# A minibinder against a bacterial translation initiation inhibitor

The starting design is a 66-residue minibinder that lays two helices and a strand against the sheet of its target, a bacterial translation initiation inhibitor. All structures and binding outcomes here are computed, not measured.

Target sequence: MTAALSQPIPQGDYIPARRAGALIFTSGMTPRREGVLQFTGPVRRDQPLEEQREAVRLACENALAAARGLLAEGESLSLILSLTVYVAAEPGFEAHSKLADFASARLREELGPAGIGARAAVGVATLPGNAPVEIQLIASV

Starting binder sequence: SGLSEAEKERKRREARAGAEAALAQWEPLFEMKETGSYQNVEMSVSEPEFRQLAETYKQEQLAKIN

Structure prediction before any mutation:
């Protein structure tokens, strides 16, 4: 039985996702639960990467939930076409791709090989709410 | 099937717009990588590869509408 993901609550004047034909584009999702950010502060340079696993997974789950919320009855996601992972980290941090792997692992749990698509891992100065990560994806129906 | 001609035209426009939107979302990332402005941009595909992905998606969607 697949656990239902909670729909993300918009933190501004936007919608969680938009559908264009068979593609669903999500907004950037931070690691929130019921609208409340669960992780704050930049990824630290000397911090074990595993300490950010839950933040990355939660952001990814929020993006998945936003995409699933646009499916009609009987529809399912078939592919993750694109995954973009934004990382706010201290200067000198170089493991953006390894953090993004936590999101890829979560997508593989959901869709198997179809969950692994084109990916960008991008370092940024800051993210909304002082979140450590933000994730957006494009999924096909 | 059973789609009207008007519905088919709408779906064609959406398929084209979706492919264009996917490309537009990634274009700034390719620019950042190409200019060398950010050594912290890591991508799994080149720009030609992503453009081909978007084009393939578009053509597959258009083919389904006939």

The binder's strand and the following loop form backbone hydrogen bonds from N40, E42 and S44 to target G123, A121 and R119. On its first helix, A21 and A22 rest on target F25, while W26 hydrogen-bonds to target S82 and covers A118, R119 and A120. On its second helix, F50 meets target A118 and Y57 meets target L23. Each mutant is built from, and compared with, the best design so far, called the baseline.

## The helices around target L23 and L81

The Y57F mutant is predicted to bind far more tightly than the start and becomes the baseline. Without its hydroxyl, the ring keeps target L23 and adds target A22 and S140, while binder L53 and Q61 reach target L81 and A22, respectively. The shorter side chain probably lets the second helix settle closer.

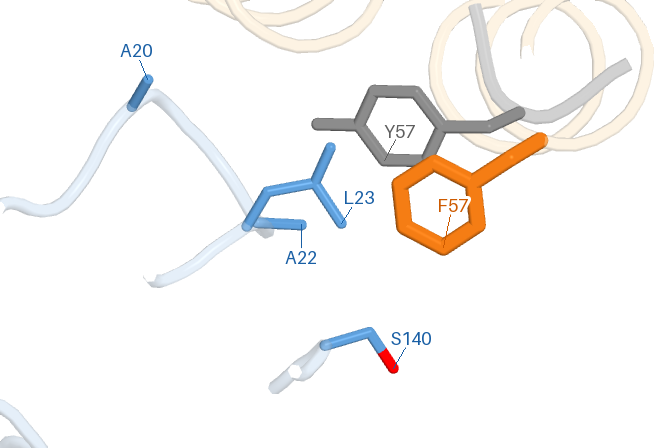
Y57F beside target A20, A22, L23 and S140, with the old side chain gray, the new one orange and target residues blue. These views use one predicted model apiece and draw its polar contacts as dashes; the description keeps to bonds found in a majority of the models.

There is reason to expect that L53Y weakens binding. On the second helix, tyrosine keeps leucine's contact with target L81, hydrogen-bonds to its backbone and reaches A118. However, binder F57 and Q61 lose target A22, suggesting that the larger ring displaces the helix.

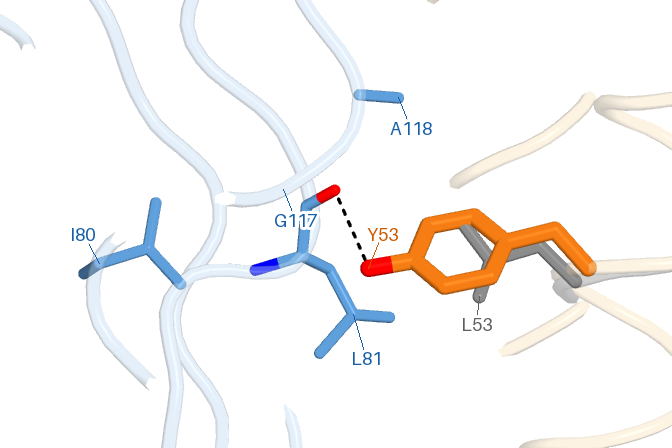
L53Y beside target I80, L81, G117 and A118.

Set against the baseline, A22K+F50K+F57I has far inferior predicted binding. No reliable bound arrangement emerges. Lysines replace nonpolar residues lying on target F25 and A118, and the ring on target L23 disappears, so any of the substitutions could be responsible.

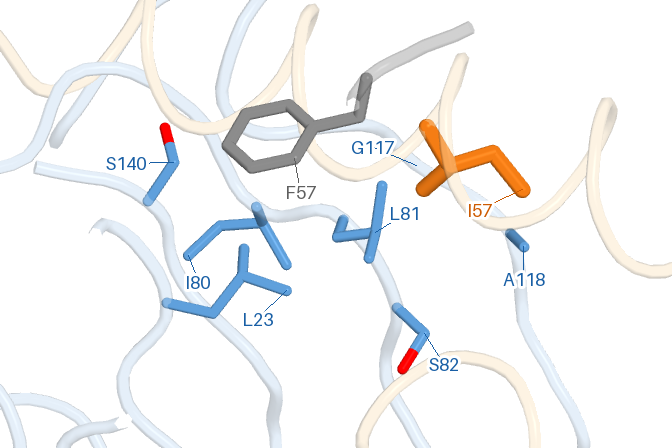
F57I, overlaid on the earlier pose, near target L23, L81, S82 and S140.

The A22Y+W26V+F50M mutant is predicted to bind far more loosely. Binder Y22 trades target F25 for L81, S82 and I138, and M50 stays on target A118. V26 loses tryptophan's broad packing and its hydrogen bond to target S82, and the strand loses its bond to target G123. Removing tryptophan is a plausible cause, though it is not tested alone.

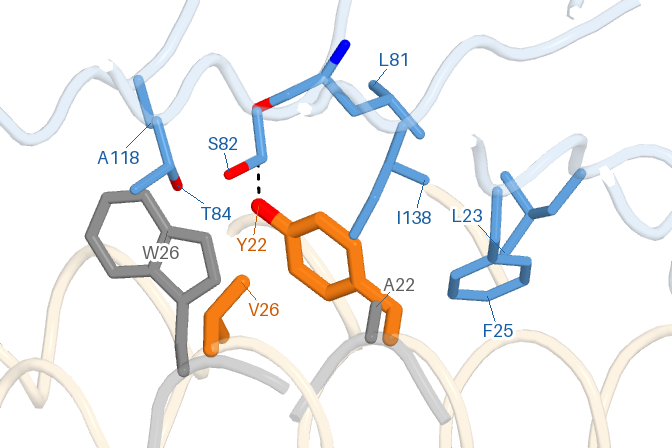
A22Y+W26V near target F25, L81, S82, A118 and I138.

## Along the first helix

G18I can be expected to make binding much weaker. The glycine lies just within reach of target A20, L23 and F25, and the mutant cannot be placed with confidence. There is probably no room for a branched side chain.

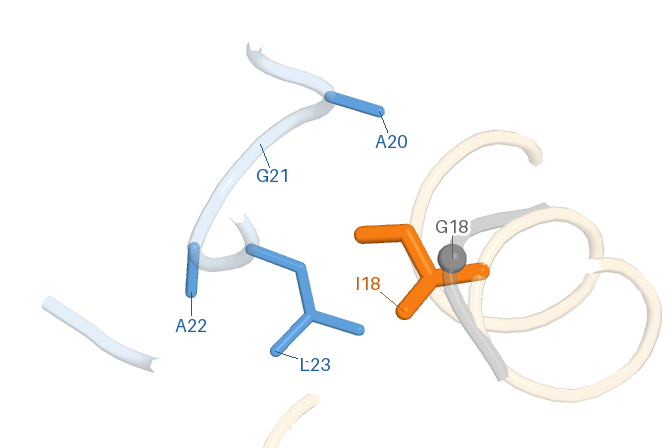
G18I beside target A20, G21, A22 and L23.

Compared with the baseline, E14Q+L53A is inferior in predicted binding. Q14 rests on target G21, which glutamate only grazes, but A53 gives up target L81, and binder F57 and Q61 leave target A22. The second helix's losses may outweigh the new contact.

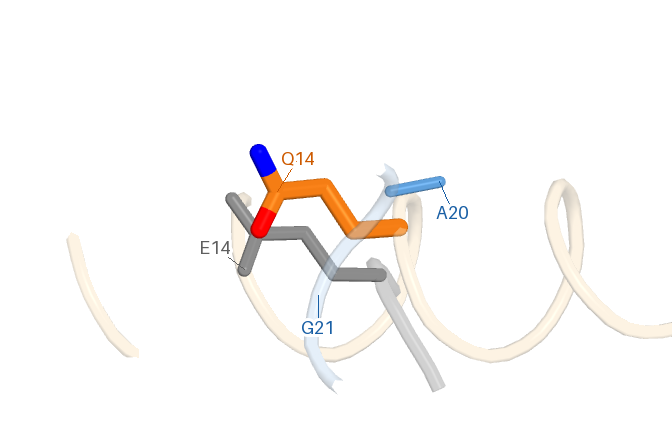
E14Q beside target A20 and G21.

The E14Y mutant is predicted to bind more loosely. Tyrosine turns glancing contacts with target A20 and G21 into packing, and binder F57 gains target L81. These contacts do not explain the decline.

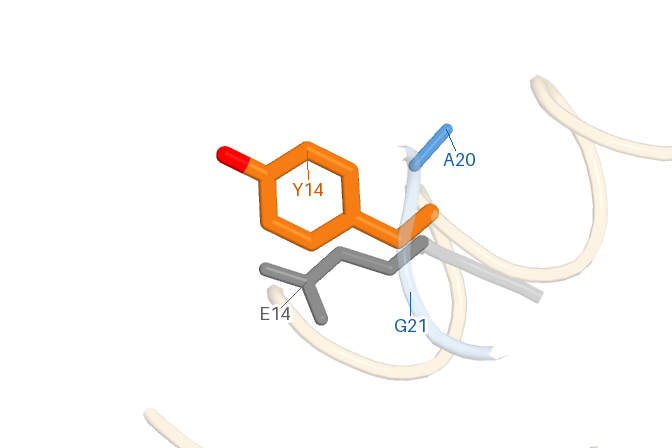
E14Y beside target A20 and G21.

There is reason to expect much weaker binding from L29Q. Leucine only brushes target T84, A120 and V122, yet the mutant has no dependable placement. A polar amide may be poorly suited to this largely nonpolar patch.

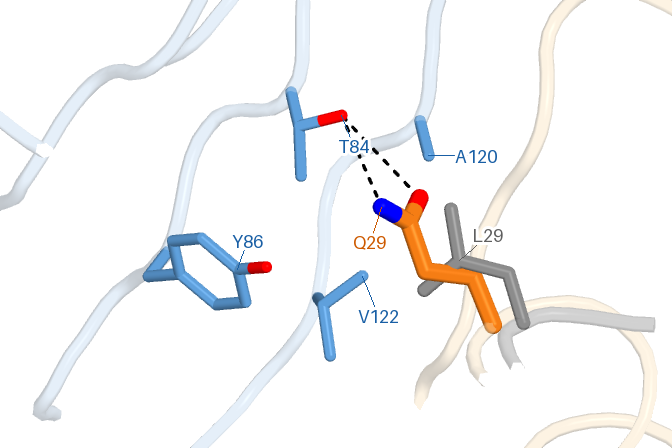
L29Q beside target T84, Y86, A120 and V122.

## The strand and its surroundings

Set against the baseline, E14R+M43L shows superior predicted binding and is carried forward. R14 skims target A20 and G21 as glutamate does. On the strand, L43 takes methionine's place on target A120, and neighboring binder S44 gains packing against target R119. Leucine may seat the strand better, but the two substitutions cannot be separated.

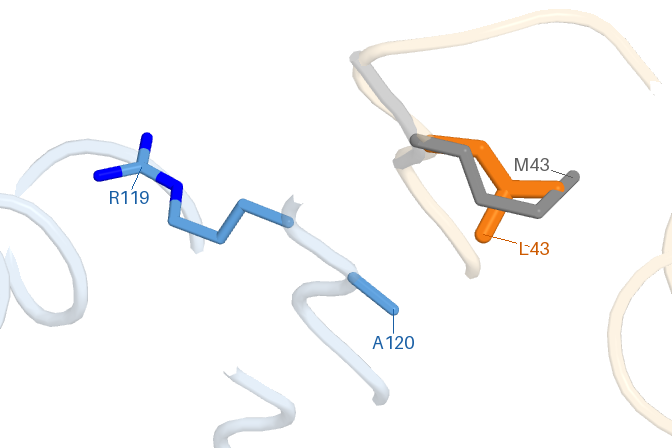
M43L beside target R119 and A120.

The A21L+L43V+L53P mutant is predicted to bind far more loosely. Its position on the target is uncertain. Leucine might crowd target F25, valine might fit less well on target A120, and proline, lacking a backbone NH, might disrupt the second helix.

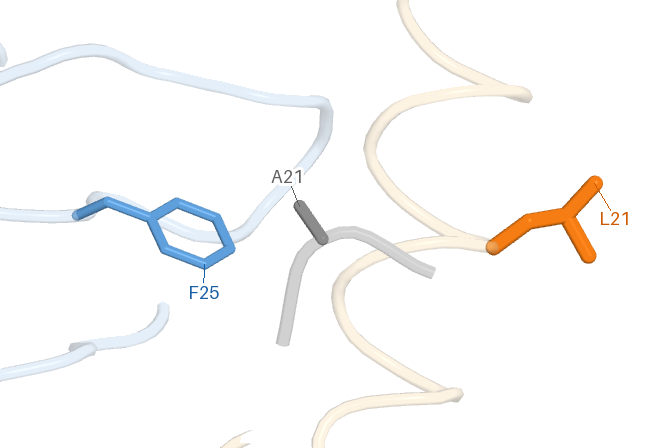
A21L, overlaid on the earlier pose, beside target F25.

R14E+N40Y+A54I is expected to strengthen binding and becomes the baseline. Y40 retains asparagine's contact with target H96 and its backbone bond to G123, and adds packing on A121. I54 comes lightly against target L81, while the restored E14 stays peripheral. Binder F57 gains target L81, although W26 loses packing on target S82. The added nonpolar contact may help, but no single substitution can be credited.

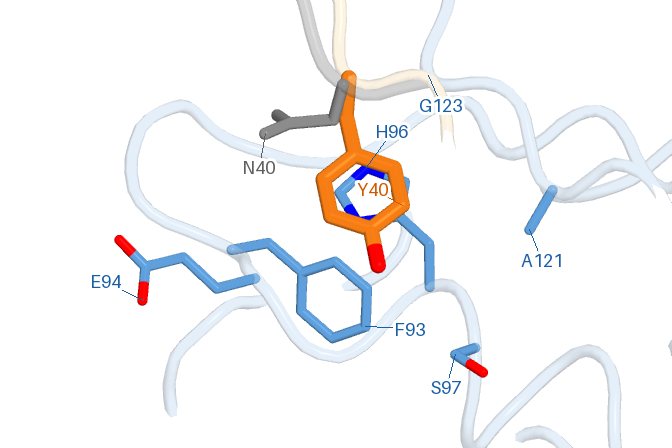
N40Y near target H96, S97, A121 and G123.

Compared with that baseline, E34R+Y38A is superior in predicted binding and is kept. Position 34, on the binder's first helix, has no lasting target contact before or after. In the loop, A38 just grazes target G123, where tyrosine has no consistent partner. The contacts leave this gain unexplained.

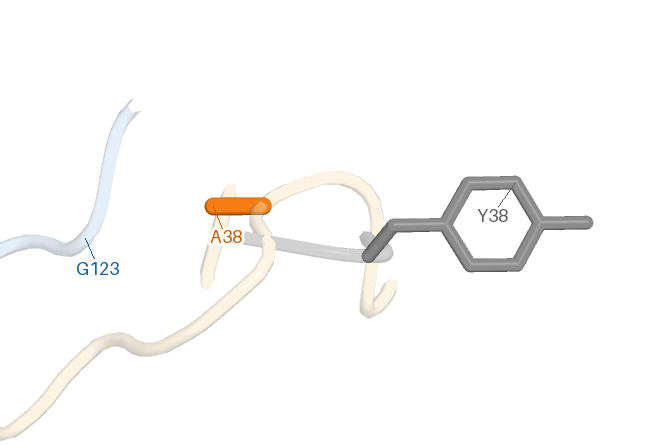
Y38A beside target G123, with the old binder overlaid on the new pose.

The W26K+Y40H+E42D mutant is predicted to bind far more loosely. No trustworthy complex is obtained. The substitutions shrink the ring on target H96, shorten the acid bonded to target S97, and put a flexible, charged chain where tryptophan covers target A118 through A120. The last seems chemically the most disruptive.

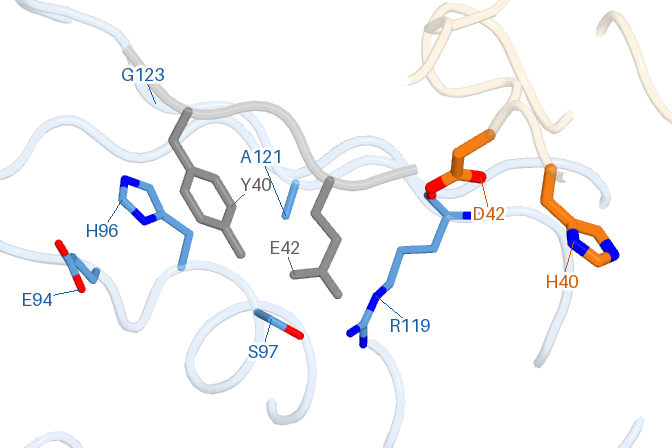
Y40H+E42D, overlaid on the earlier pose, near target H96, S97, A121 and G123.

## Around target S97, G123 and S140

There is reason to expect that Q39G+F57H makes binding neither stronger nor weaker, and the baseline stays. Glycine drops the binder loop's faint contacts with target G123, V124 and A125. H57 keeps target L23 and S140 and loses A22 and L81, but its new hydrogen bond to S140 may compensate, as may binder I54 settling on target L81.

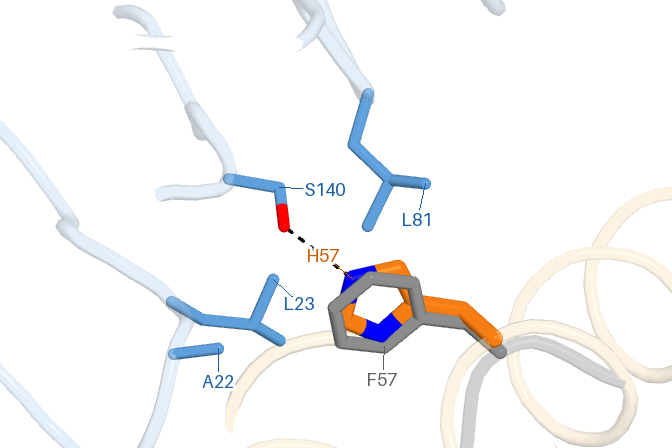
F57H beside target A22, L23, L81 and S140.

Set against the baseline, Q39E+E42D+E49Q is about equal in predicted binding and is not kept. D42 preserves glutamate's hydrogen bond to target S97 and the backbone bond to A121, and binder Y40 gains a bond to S97. E39 only skims target G123, and position 49, on the second helix, remains without a regular partner.

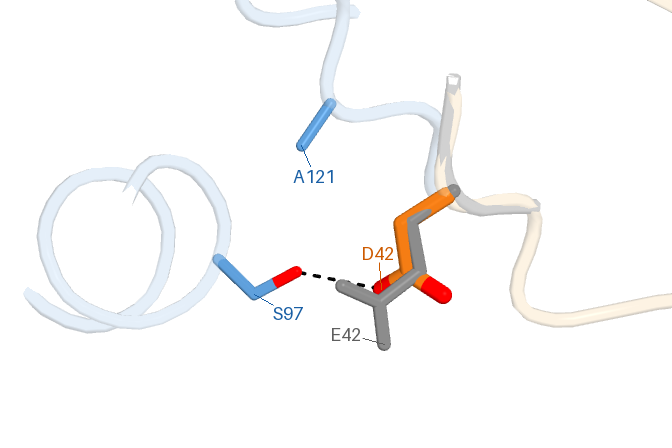
E42D beside target S97 and A121.

E42D alone is predicted to be on par with the baseline, which is retained. The bonds to target S97 and A121 again survive, and binder Y40 again bonds to S97. Since the shorter acid is tolerated, the decline of W26K+Y40H+E42D probably involves its other substitutions.

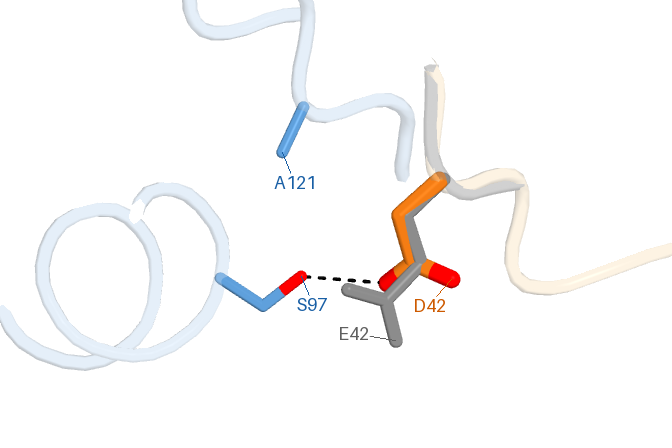
E42D with target S97 and A121.

Q39E+F57H is expected to leave binding about the same and is not carried forward. E39 stays in faint contact with target G123 and V124. H57 loses target A22 but keeps L23, L81 and S140, hydrogen-bonding to the serine. A polar ring thus seems acceptable here, suggesting that tyrosine's drawback is its length.

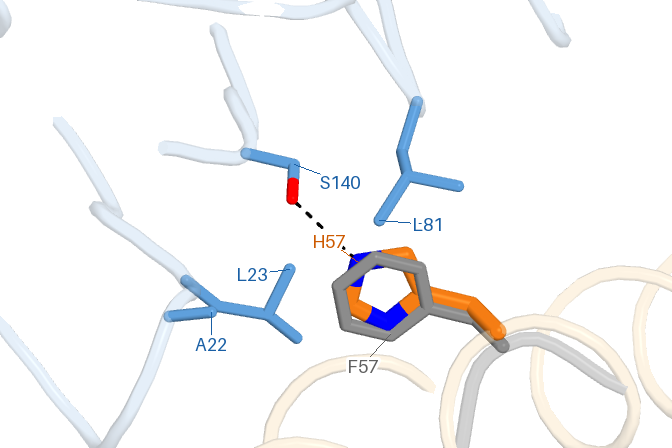
F57H with target A22, L23, L81 and S140.

## The whole interface

The best design of the series carries E34R+Y38A+N40Y+M43L+A54I+Y57F. It is predicted to bind far better than the start, and its interface is modelled with confidence.

Final binder sequence: SGLSEAEKERKRREARAGAEAALAQWEPLFEMKRTGSAQYVELSVSEPEFRQLIETFKQEQLAKIN

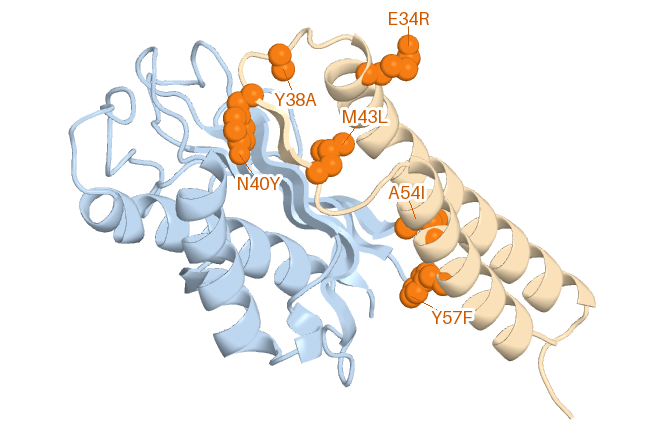
The final complex, with the target pale blue, the binder pale orange and side chains that differ from the start as orange spheres.

The predictions favor a binder whose backbone pairs with target R119, A121 and G123. In the best design, this stretch places Y40 on target H96, L43 on target A120 and an acid at 42, for which either length serves, beside target S97. The second helix is best with a compact ring at 57, phenylalanine or histidine, against target L23 and S140, supported by L53 on target L81 and F50 on target A118. On the first helix, the predictions favor keeping G18, A21 and A22 small near target F25, W26 broad and aromatic across the sheet, and L29 nonpolar.

Binder positions 39 and 49 appear tolerant. Single substitutions argue against bulk at 18, a polar amide at 29, and tyrosine at 14, 53 or 57. Combined substitutions suggest, less firmly, avoiding the loss of W26, lysine on the nonpolar contacts and proline within the second helix.